Target, an HTH hxlR-type domain-containing protein from the Asgard group (possibly a single domain of it): MMELDVTFFVRPAVWVVLKELSWGDRFEHDLSGKVEKEIDSTSMPFGEVADKLVGSEICYRFKGGEGNPYLTLTEKGWTITEKLLAIEDILKDWT

Starting binder, a nanobody numbered sequentially along its chain: QVQLQESGGGLVQAGGSLRLSCAASGNNFSRSAYGWYRQAPGKEREFVAAILTFGTTFYADSVKGRFTISRDNAKNTVYLQMNSLKPEDTAVYYCASLDLGYWGQGTQVTVSS

Modelled complex:
Amino acid sequence: MMELDVTFFVRPAVWVVLKELSWGDRFEHDLSGKVEKEIDSTSMPFGEVADKLVGSEICYRFKGGEGNPYLTLTEKGWTITEKLLAIEDILKDWT
Amino acid sequence: QVQLQESGGGLVQAGGSLRLSCAASGNNFSRSAYGWYRQAPGKEREFVAAILTFGTTFYADSVKGRFTISRDNAKNTVYLQMNSLKPEDTAVYYCASLDLGYWGQGTQVTVSS
Repeated sequence: MMELDVTFFVRPAVWVVLKELSWGDRFEHDLSGKVEKEIDSTSMPFGEVADKLVGSEICYRFKGGEGNPYLTLTEKGWTITEKLLAIEDILKDWT
Repeated sequence: QVQLQESGGGLVQAGGSLRLSCAASGNNFSRSAYGWYRQAPGKEREFVAAILTFGTTFYADSVKGRFTISRDNAKNTVYLQMNSLKPEDTAVYYCASLDLGYWGQGTQVTVSS
């Protein structure tokens, strides 16, 4: 299992990905497009973000033999994502 | 941890139907992905069907249109409805927790010609 530090989780691309996955299962291609549309290209490439999320068991990558993999949150991924979303809600209430 | 128990296997004539169940026990069933795999004698275990956390489904080409995977989050159970069964569907069917890597013990399905 890959270990990630807290600085990974403050990256905007990670937030976009985890937030999208909190609403449903997604094709990696669609997530990549969402990140590219919403995030400046100076950050970590999407492929590396996805690989780190899978390697740390935050996401599960299902390949299905179709060649277009899907990502879904694991139980660990849900735990992390819920806490990130709670932080977002707290910050919105304070502003 | 997740424990998986399959049931519903048995002997059926070609063209018949069976419904397999996989009872899961463990944290957060609704937040996990599940699948069915099968292994015939002398063959490698092969993918049959998957259902992801939000209900997206995938099927092996050999079972598309005949098999349906589903889940009931209230009962912590995954199902495989198998219709139009063929002798080549004869195998031990395994339920799996895809994201956690747990497997059930398997249930035998035998389709007679």

The site spanned helices, strands and loops. The binder's CDR1 met the target's helical residues Glu75, Trp78 and Glu82. CDR2 covered the target's stretch from Ser22 to Asp25 and, together with CDR3 and framework Phe47, lay against the aromatic strand residues Tyr60, Phe62 and Tyr70. All structures and binding effects described here were computed, not measured in a laboratory.

## Variant 1: L52N

Given L52N in CDR2, predicted binding dropped. The binder's Leu52 had packed against the target's Asp25, Phe62 and Tyr70, whereas the asparagine variant could not be placed reliably. A polar amide was probably a poor substitute for leucine beside two aromatic rings.

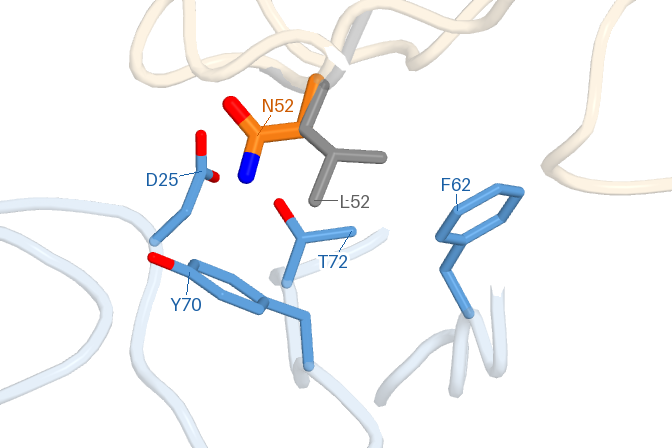
L52N overlaid on the earlier pose near target Asp25, Phe62 and Tyr70, with the old side chain gray, the new one orange and target residues blue. Each close-up shows one of several predicted models, with close polar atoms joined by dashes; the description keeps to bonds found in a majority of the models.

## Variant 2: R31V

The R31V variant was predicted to bind far worse. In CDR1, Arg31 had lain against the target's Trp78 and Glu82, forming a salt bridge with the latter. No dependable pose emerged for valine, which presumably lacked both the reach and the charge for this helical surface.

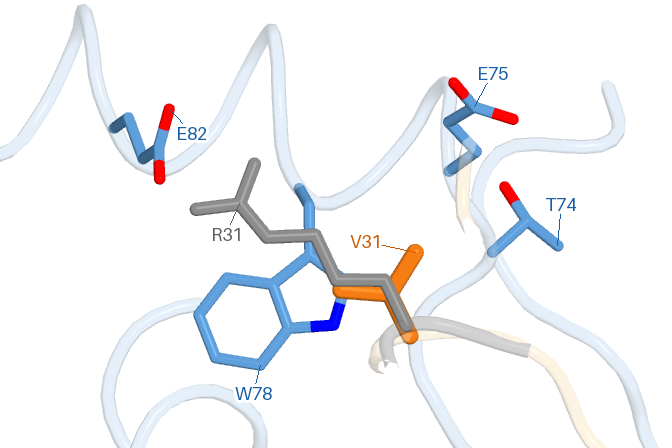
R31V overlaid on the earlier pose near target Trp78 and Glu82.

## Variant 3: D99E

Once D99E was introduced in CDR3, the nanobody became a weaker binder in the prediction. Its Asp99 had packed against the target's Tyr60 and Thr74; the variant's placement was uncertain. Glutamate kept the charge but added a methylene group, suggesting that length mattered here.

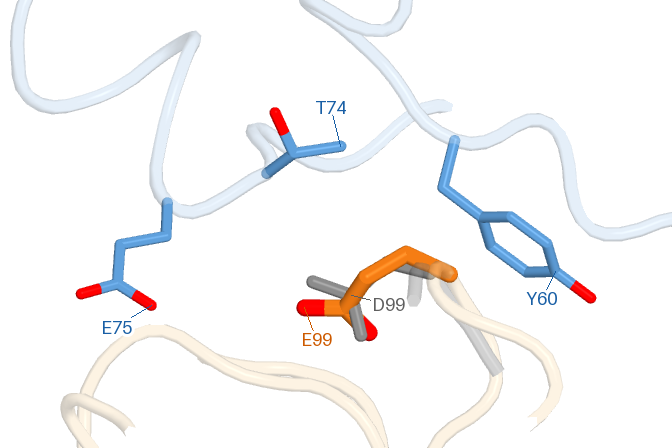
D99E with target Tyr60, Thr74 and Glu75.

## Variant 4: L98P

Against the target, the L98P form was predicted to perform far worse than the working design. Leu98 of CDR3 had rested on the target's Tyr60 and Phe62. Proline, which gave no trustworthy pose, may have both withdrawn that hydrophobic cover and constrained the loop backbone.

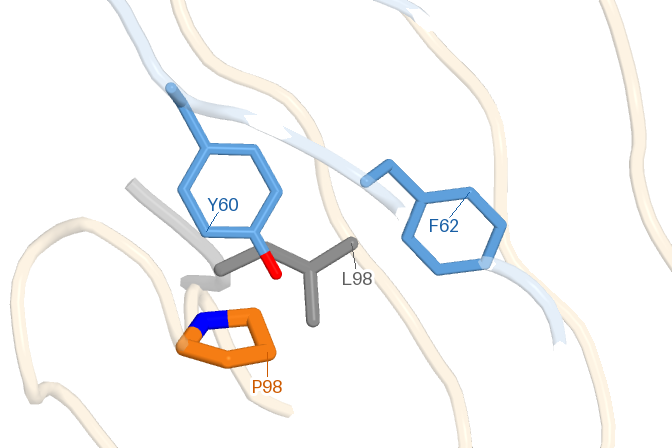
L98P overlaid on the earlier pose near target Tyr60 and Phe62.

## Variant 5: F54Y

With F54Y in CDR2, computed binding deteriorated sharply. The binder's Phe54 had packed against the target's Ser22, Trp23, Gly24, Asp25 and Trp78, while its backbone hydrogen-bonded to Asp25. The tyrosine variant had no well-defined pose, perhaps because these close surroundings could not accommodate a hydroxyl.

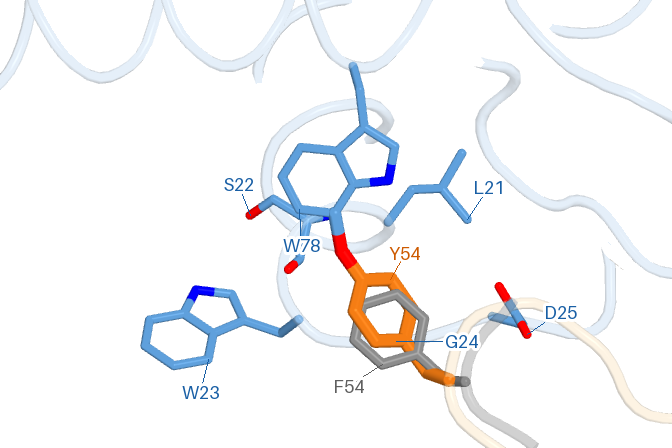
F54Y with target Leu21 through Asp25 and Trp78.

## Variant 6: D99L

Predicted binding fell with D99L. The binder's Asp99 had sat against the target's Tyr60 and Thr74, and the leucine version could not be positioned with confidence. Leucine branches much as aspartate does but is nonpolar, so shape alone seemed insufficient.

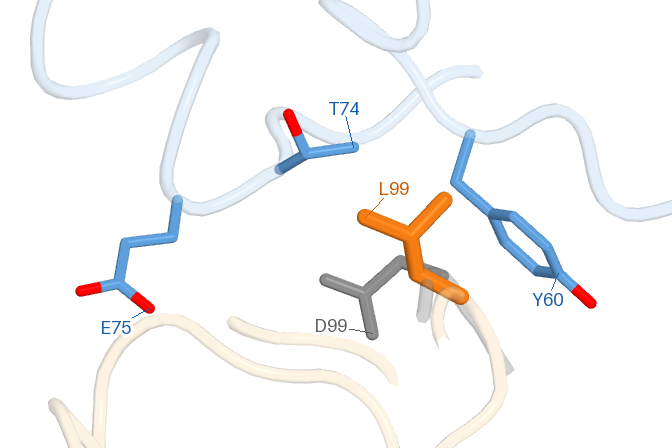
D99L with target Tyr60, Thr74 and Glu75.

## Variant 7: F54L

The F54L variant was expected to bind less well, and its pose was unresolved. Leucine preserved the hydrophobic character of the binder's Phe54, but probably could not replace a flat ring lying between the target's Ser22–Asp25 stretch and Trp78.

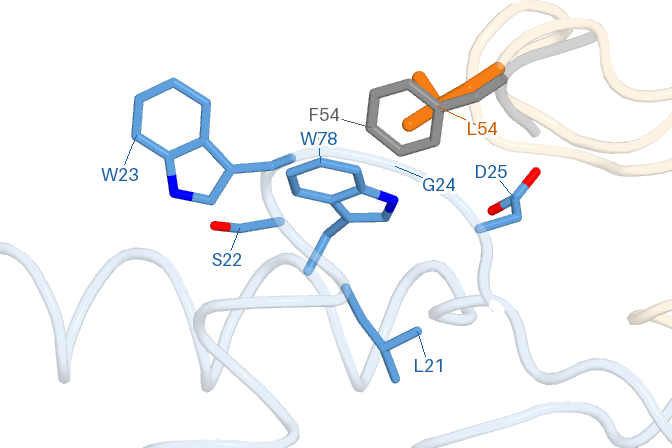
F54L with target Leu21 through Asp25 and Trp78.

## Variant 8: F58T

Once F58T was introduced in CDR2, the nanobody became a much tighter binder in the prediction. Its Phe58 had packed against the target's Phe62 and Tyr70. Thr58 engaged a target loop instead, packing on Gly64 and hydrogen-bonding to Glu66 and the backbone of Gly65. A small hydroxyl-bearing side chain plausibly suited this glycine-rich loop, where the backbone is accessible.

Elsewhere, the binder's Phe47 gained packing on the target's Gly64. Binder Thr53 exchanged its hydrogen bond to target Thr72 for a backbone bond to Asp25, and binder Asn28 lost its packing on target Glu75. This variant replaced the starting sequence as the working design.

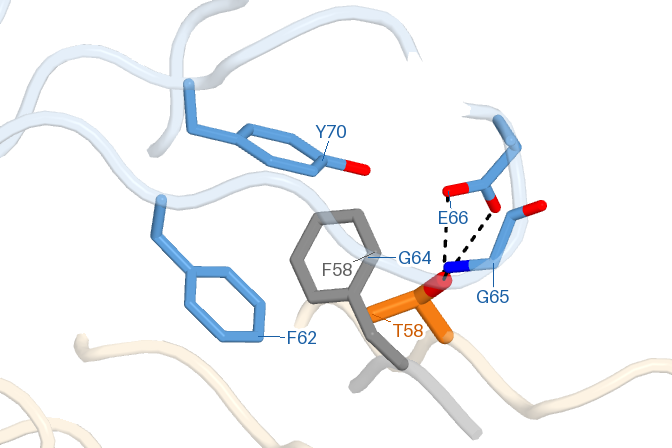
F58T with target Phe62, Gly64, Gly65, Glu66 and Tyr70.

## Variant 9: T53G

The T53G form was predicted to perform far worse than the new working design, and had no reliable pose. In CDR2, Thr53 had bonded to the target's Asp25 through its backbone. Glycine could in principle do the same, so the lost side chain may have mattered by steadying the loop.

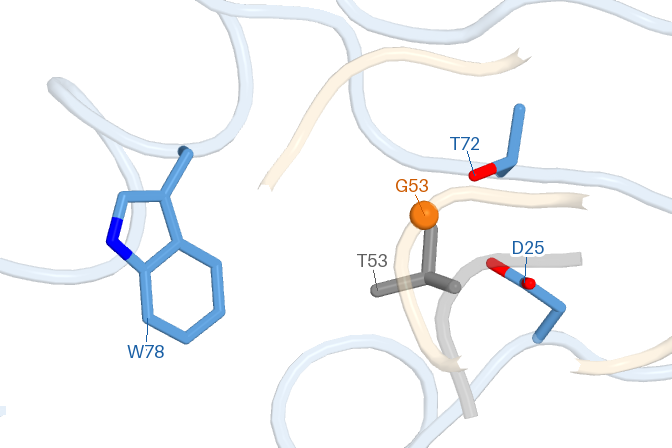
T53G with target Asp25, Thr72 and Trp78.

## Variant 10: F54L

With F54L added to the Thr58 design, computed binding declined steeply. The binder's Phe54 had retained its contacts with the target's Ser22–Asp25 stretch and Trp78, and leucine again left the pose uncertain. The new bonds at position 58 apparently did not make the ring dispensable.

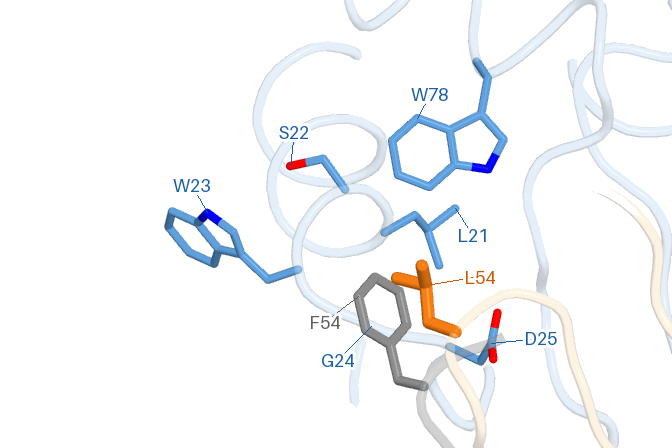
F54L in the Thr58 design, with target Leu21 through Asp25 and Trp78.

## Variant 11: L52H

Given L52H, predicted binding dropped heavily. In the working design, the binder's Leu52 packed against the target's Asp25 and Tyr70, though no longer Phe62. Histidine yielded no convincing arrangement; its rigid, polar ring probably fitted poorly where leucine had been.

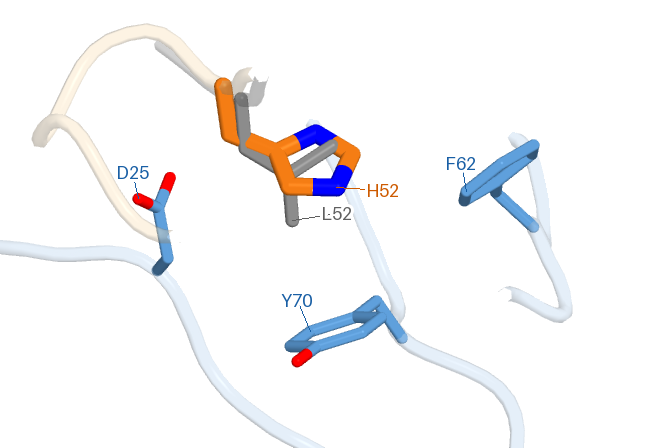
L52H overlaid on the earlier pose near target Asp25, Phe62 and Tyr70.

## Variant 12: L52N

The L52N variant of the Thr58 design was predicted to bind much worse. Nothing could be established with confidence in place of leucine's contacts with the target's Asp25 and Tyr70. In both backgrounds, similar size seemed unable to compensate for added polarity.

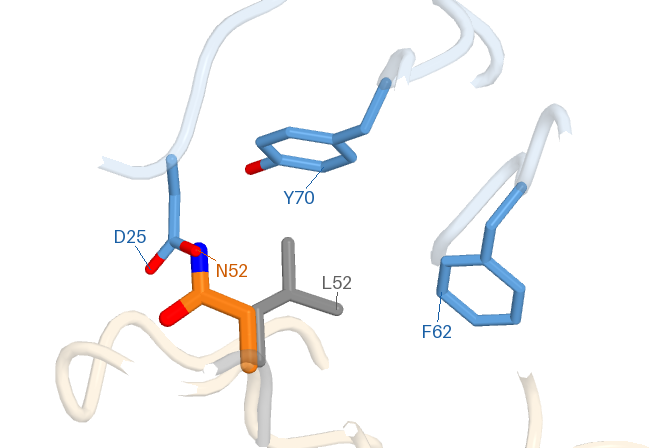
L52N in the Thr58 design, overlaid on the earlier pose near target Asp25, Phe62 and Tyr70.

## Variant 13: L52Y

Once L52Y was introduced, the nanobody became a far weaker binder in the prediction, with no settled pose. Tyrosine might in principle have stacked on the target's Tyr70, but was probably too bulky for the space that the binder's Leu52 had filled beside that ring and Asp25.

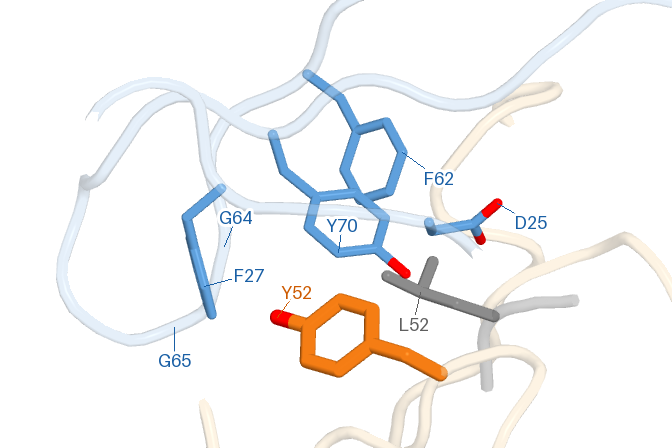
L52Y with target Asp25, Phe27, Phe62, Gly64, Gly65 and Tyr70.

## Variant 14: R31P

Against the target, the R31P form was expected to fare much worse than the working design. Its placement was doubtful. Like valine, proline could neither reproduce the salt bridge from the binder's Arg31 to the target's Glu82 nor offer a long chain to Trp78, which likely explained both results.

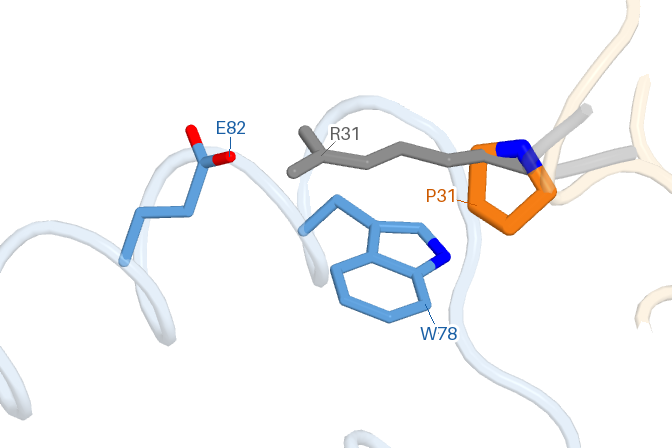
R31P overlaid on the earlier pose near target Trp78 and Glu82.

## Variant 15: L52I

With L52I, computed binding deteriorated greatly, and no firm pose was found. Isoleucine matches leucine in size and hydrophobicity but branches closer to the backbone. Packing against the target's Asp25 and Tyr70 therefore appeared to depend on leucine's particular shape as well as its nonpolar character.

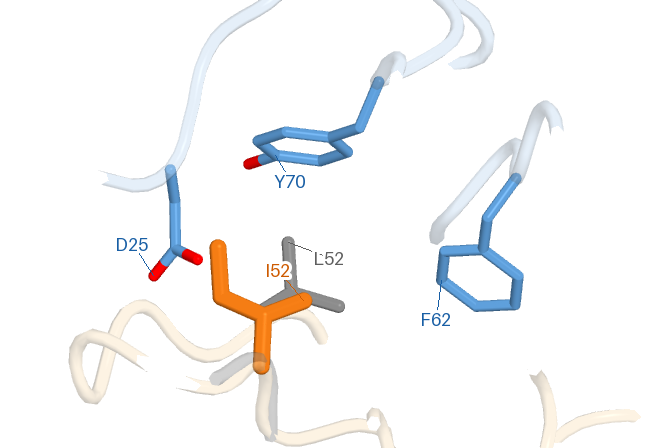
L52I overlaid on the earlier pose near target Asp25, Phe62 and Tyr70.

## Variant 16: N28S

Given N28S in CDR1, predicted binding stayed about level. The binder's Asn28 had only grazed the target's Glu75, whereas Ser28 hydrogen-bonded to it. That bond may have done little more than replace one to water. The working design kept Asn28.

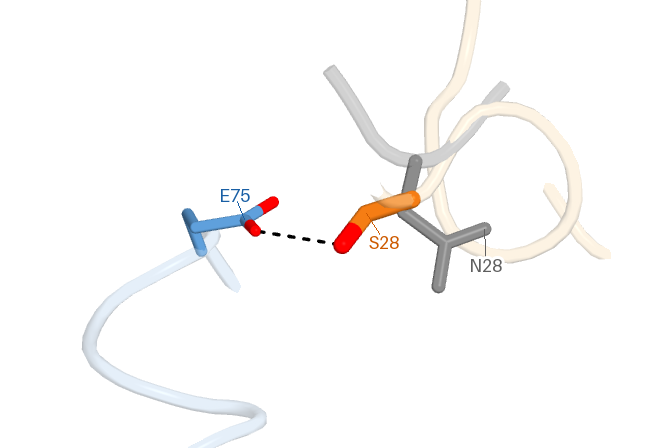
N28S with target Glu75.

## Variant 17: F54G

The F54G variant was predicted to bind far worse. The binder's Gly54 kept the backbone hydrogen bond to the target's Asp25, but the ring's packing on Ser22–Asp25 and Trp78 was gone. Binder Thr58 also lost its contacts with target Gly64 and Gly65.

The binder's Asn28 gained packing on the target's Glu75, while its Leu52 packed on target Thr72 and its Thr53 hydrogen-bonded there. These gains did not compensate, suggesting that the ring both supplied contact and helped position CDR2.

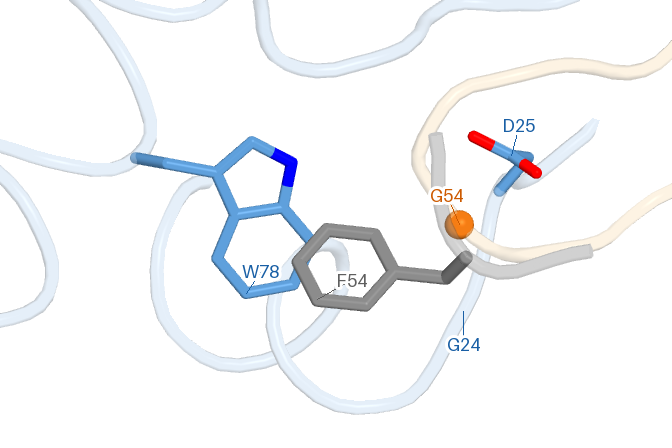
F54G with target Gly24, Asp25 and Trp78, the old binder overlaid on the new pose.

## Variant 18: D99N

Once D99N was introduced, the nanobody became a much weaker binder in the prediction and could not be placed reliably. In the working design, Asp99 had packed on the target's Tyr60 and Thr74 and hydrogen-bonded to the backbone of Glu75. Asparagine kept the size but removed the charge. Together with the glutamate and leucine results, this pointed to a preference for a short carboxylate.

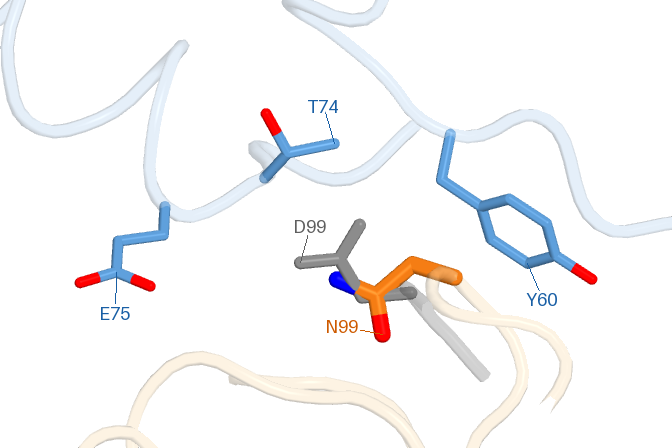
D99N with target Tyr60, Thr74 and Glu75.

## Variant 19: S32R

Against the target, the S32R form was predicted to perform better than the working design. Ser32 of CDR1 had made no lasting contact, whereas Arg32 formed a salt bridge with the target's Glu75. Its length and positive charge probably let it reach a carboxylate that serine could not. The mutation was retained.

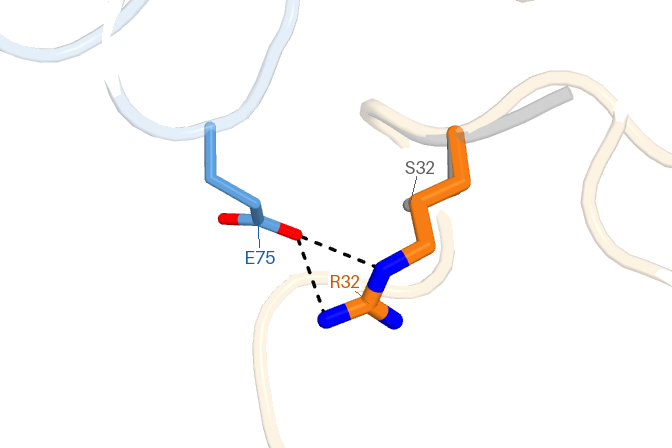
S32R with target Glu75.

## The resulting design

The best design overall combined F58T and S32R. It was predicted to bind far better than the starting nanobody, with a confidently modelled interface.

Final sequence: QVQLQESGGGLVQAGGSLRLSCAASGNNFSRRAYGWYRQAPGKEREFVAAILTFGTTTYADSVKGRFTISRDNAKNTVYLQMNSLKPEDTAVYYCASLDLGYWGQGTQVTVSS

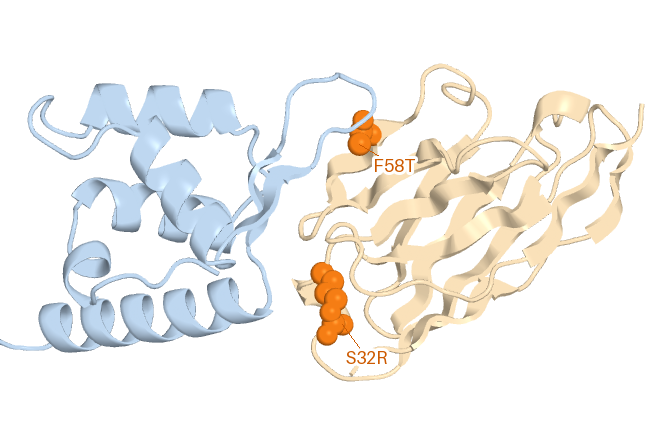
The whole final complex, with the target pale blue, the binder pale orange and the side chains that differ from the start as orange spheres.

## What the target favored

The predictions favored a close-fitting nonpolar center. The binder's Phe54 lay between the target's Ser22–Asp25 stretch and Trp78, and its Leu52 against Asp25 and Tyr70. Binder Leu98 covered target Tyr60 and Phe62, with Phe47 and Ala50, neither of them varied, also on Phe62.

Around this center, the predictions favored polar groups matched to their partners. The target's Asp25 hydrogen-bonded to the backbone of binder residues 53 to 56 and to the Thr56 side chain. Its Gly64–Glu66 loop suited a small hydroxyl-bearing residue, threonine, at binder position 58. Its helical Glu82 and Glu75 called for long, positive side chains, supplied by the binder's Arg31 and Arg32. Binder position 28 accepted asparagine or serine. Position 99 favored aspartate, although its one steady final contact, with the target's Tyr60, did not explain why.

The changes to avoid, according to the predictions, were short uncharged residues at position 31, glycine at 53, proline at 98, and every tested replacement of Leu52, Phe54 or Asp99. At those last three positions, even the close relatives isoleucine, tyrosine and glutamate, respectively, lowered predicted binding.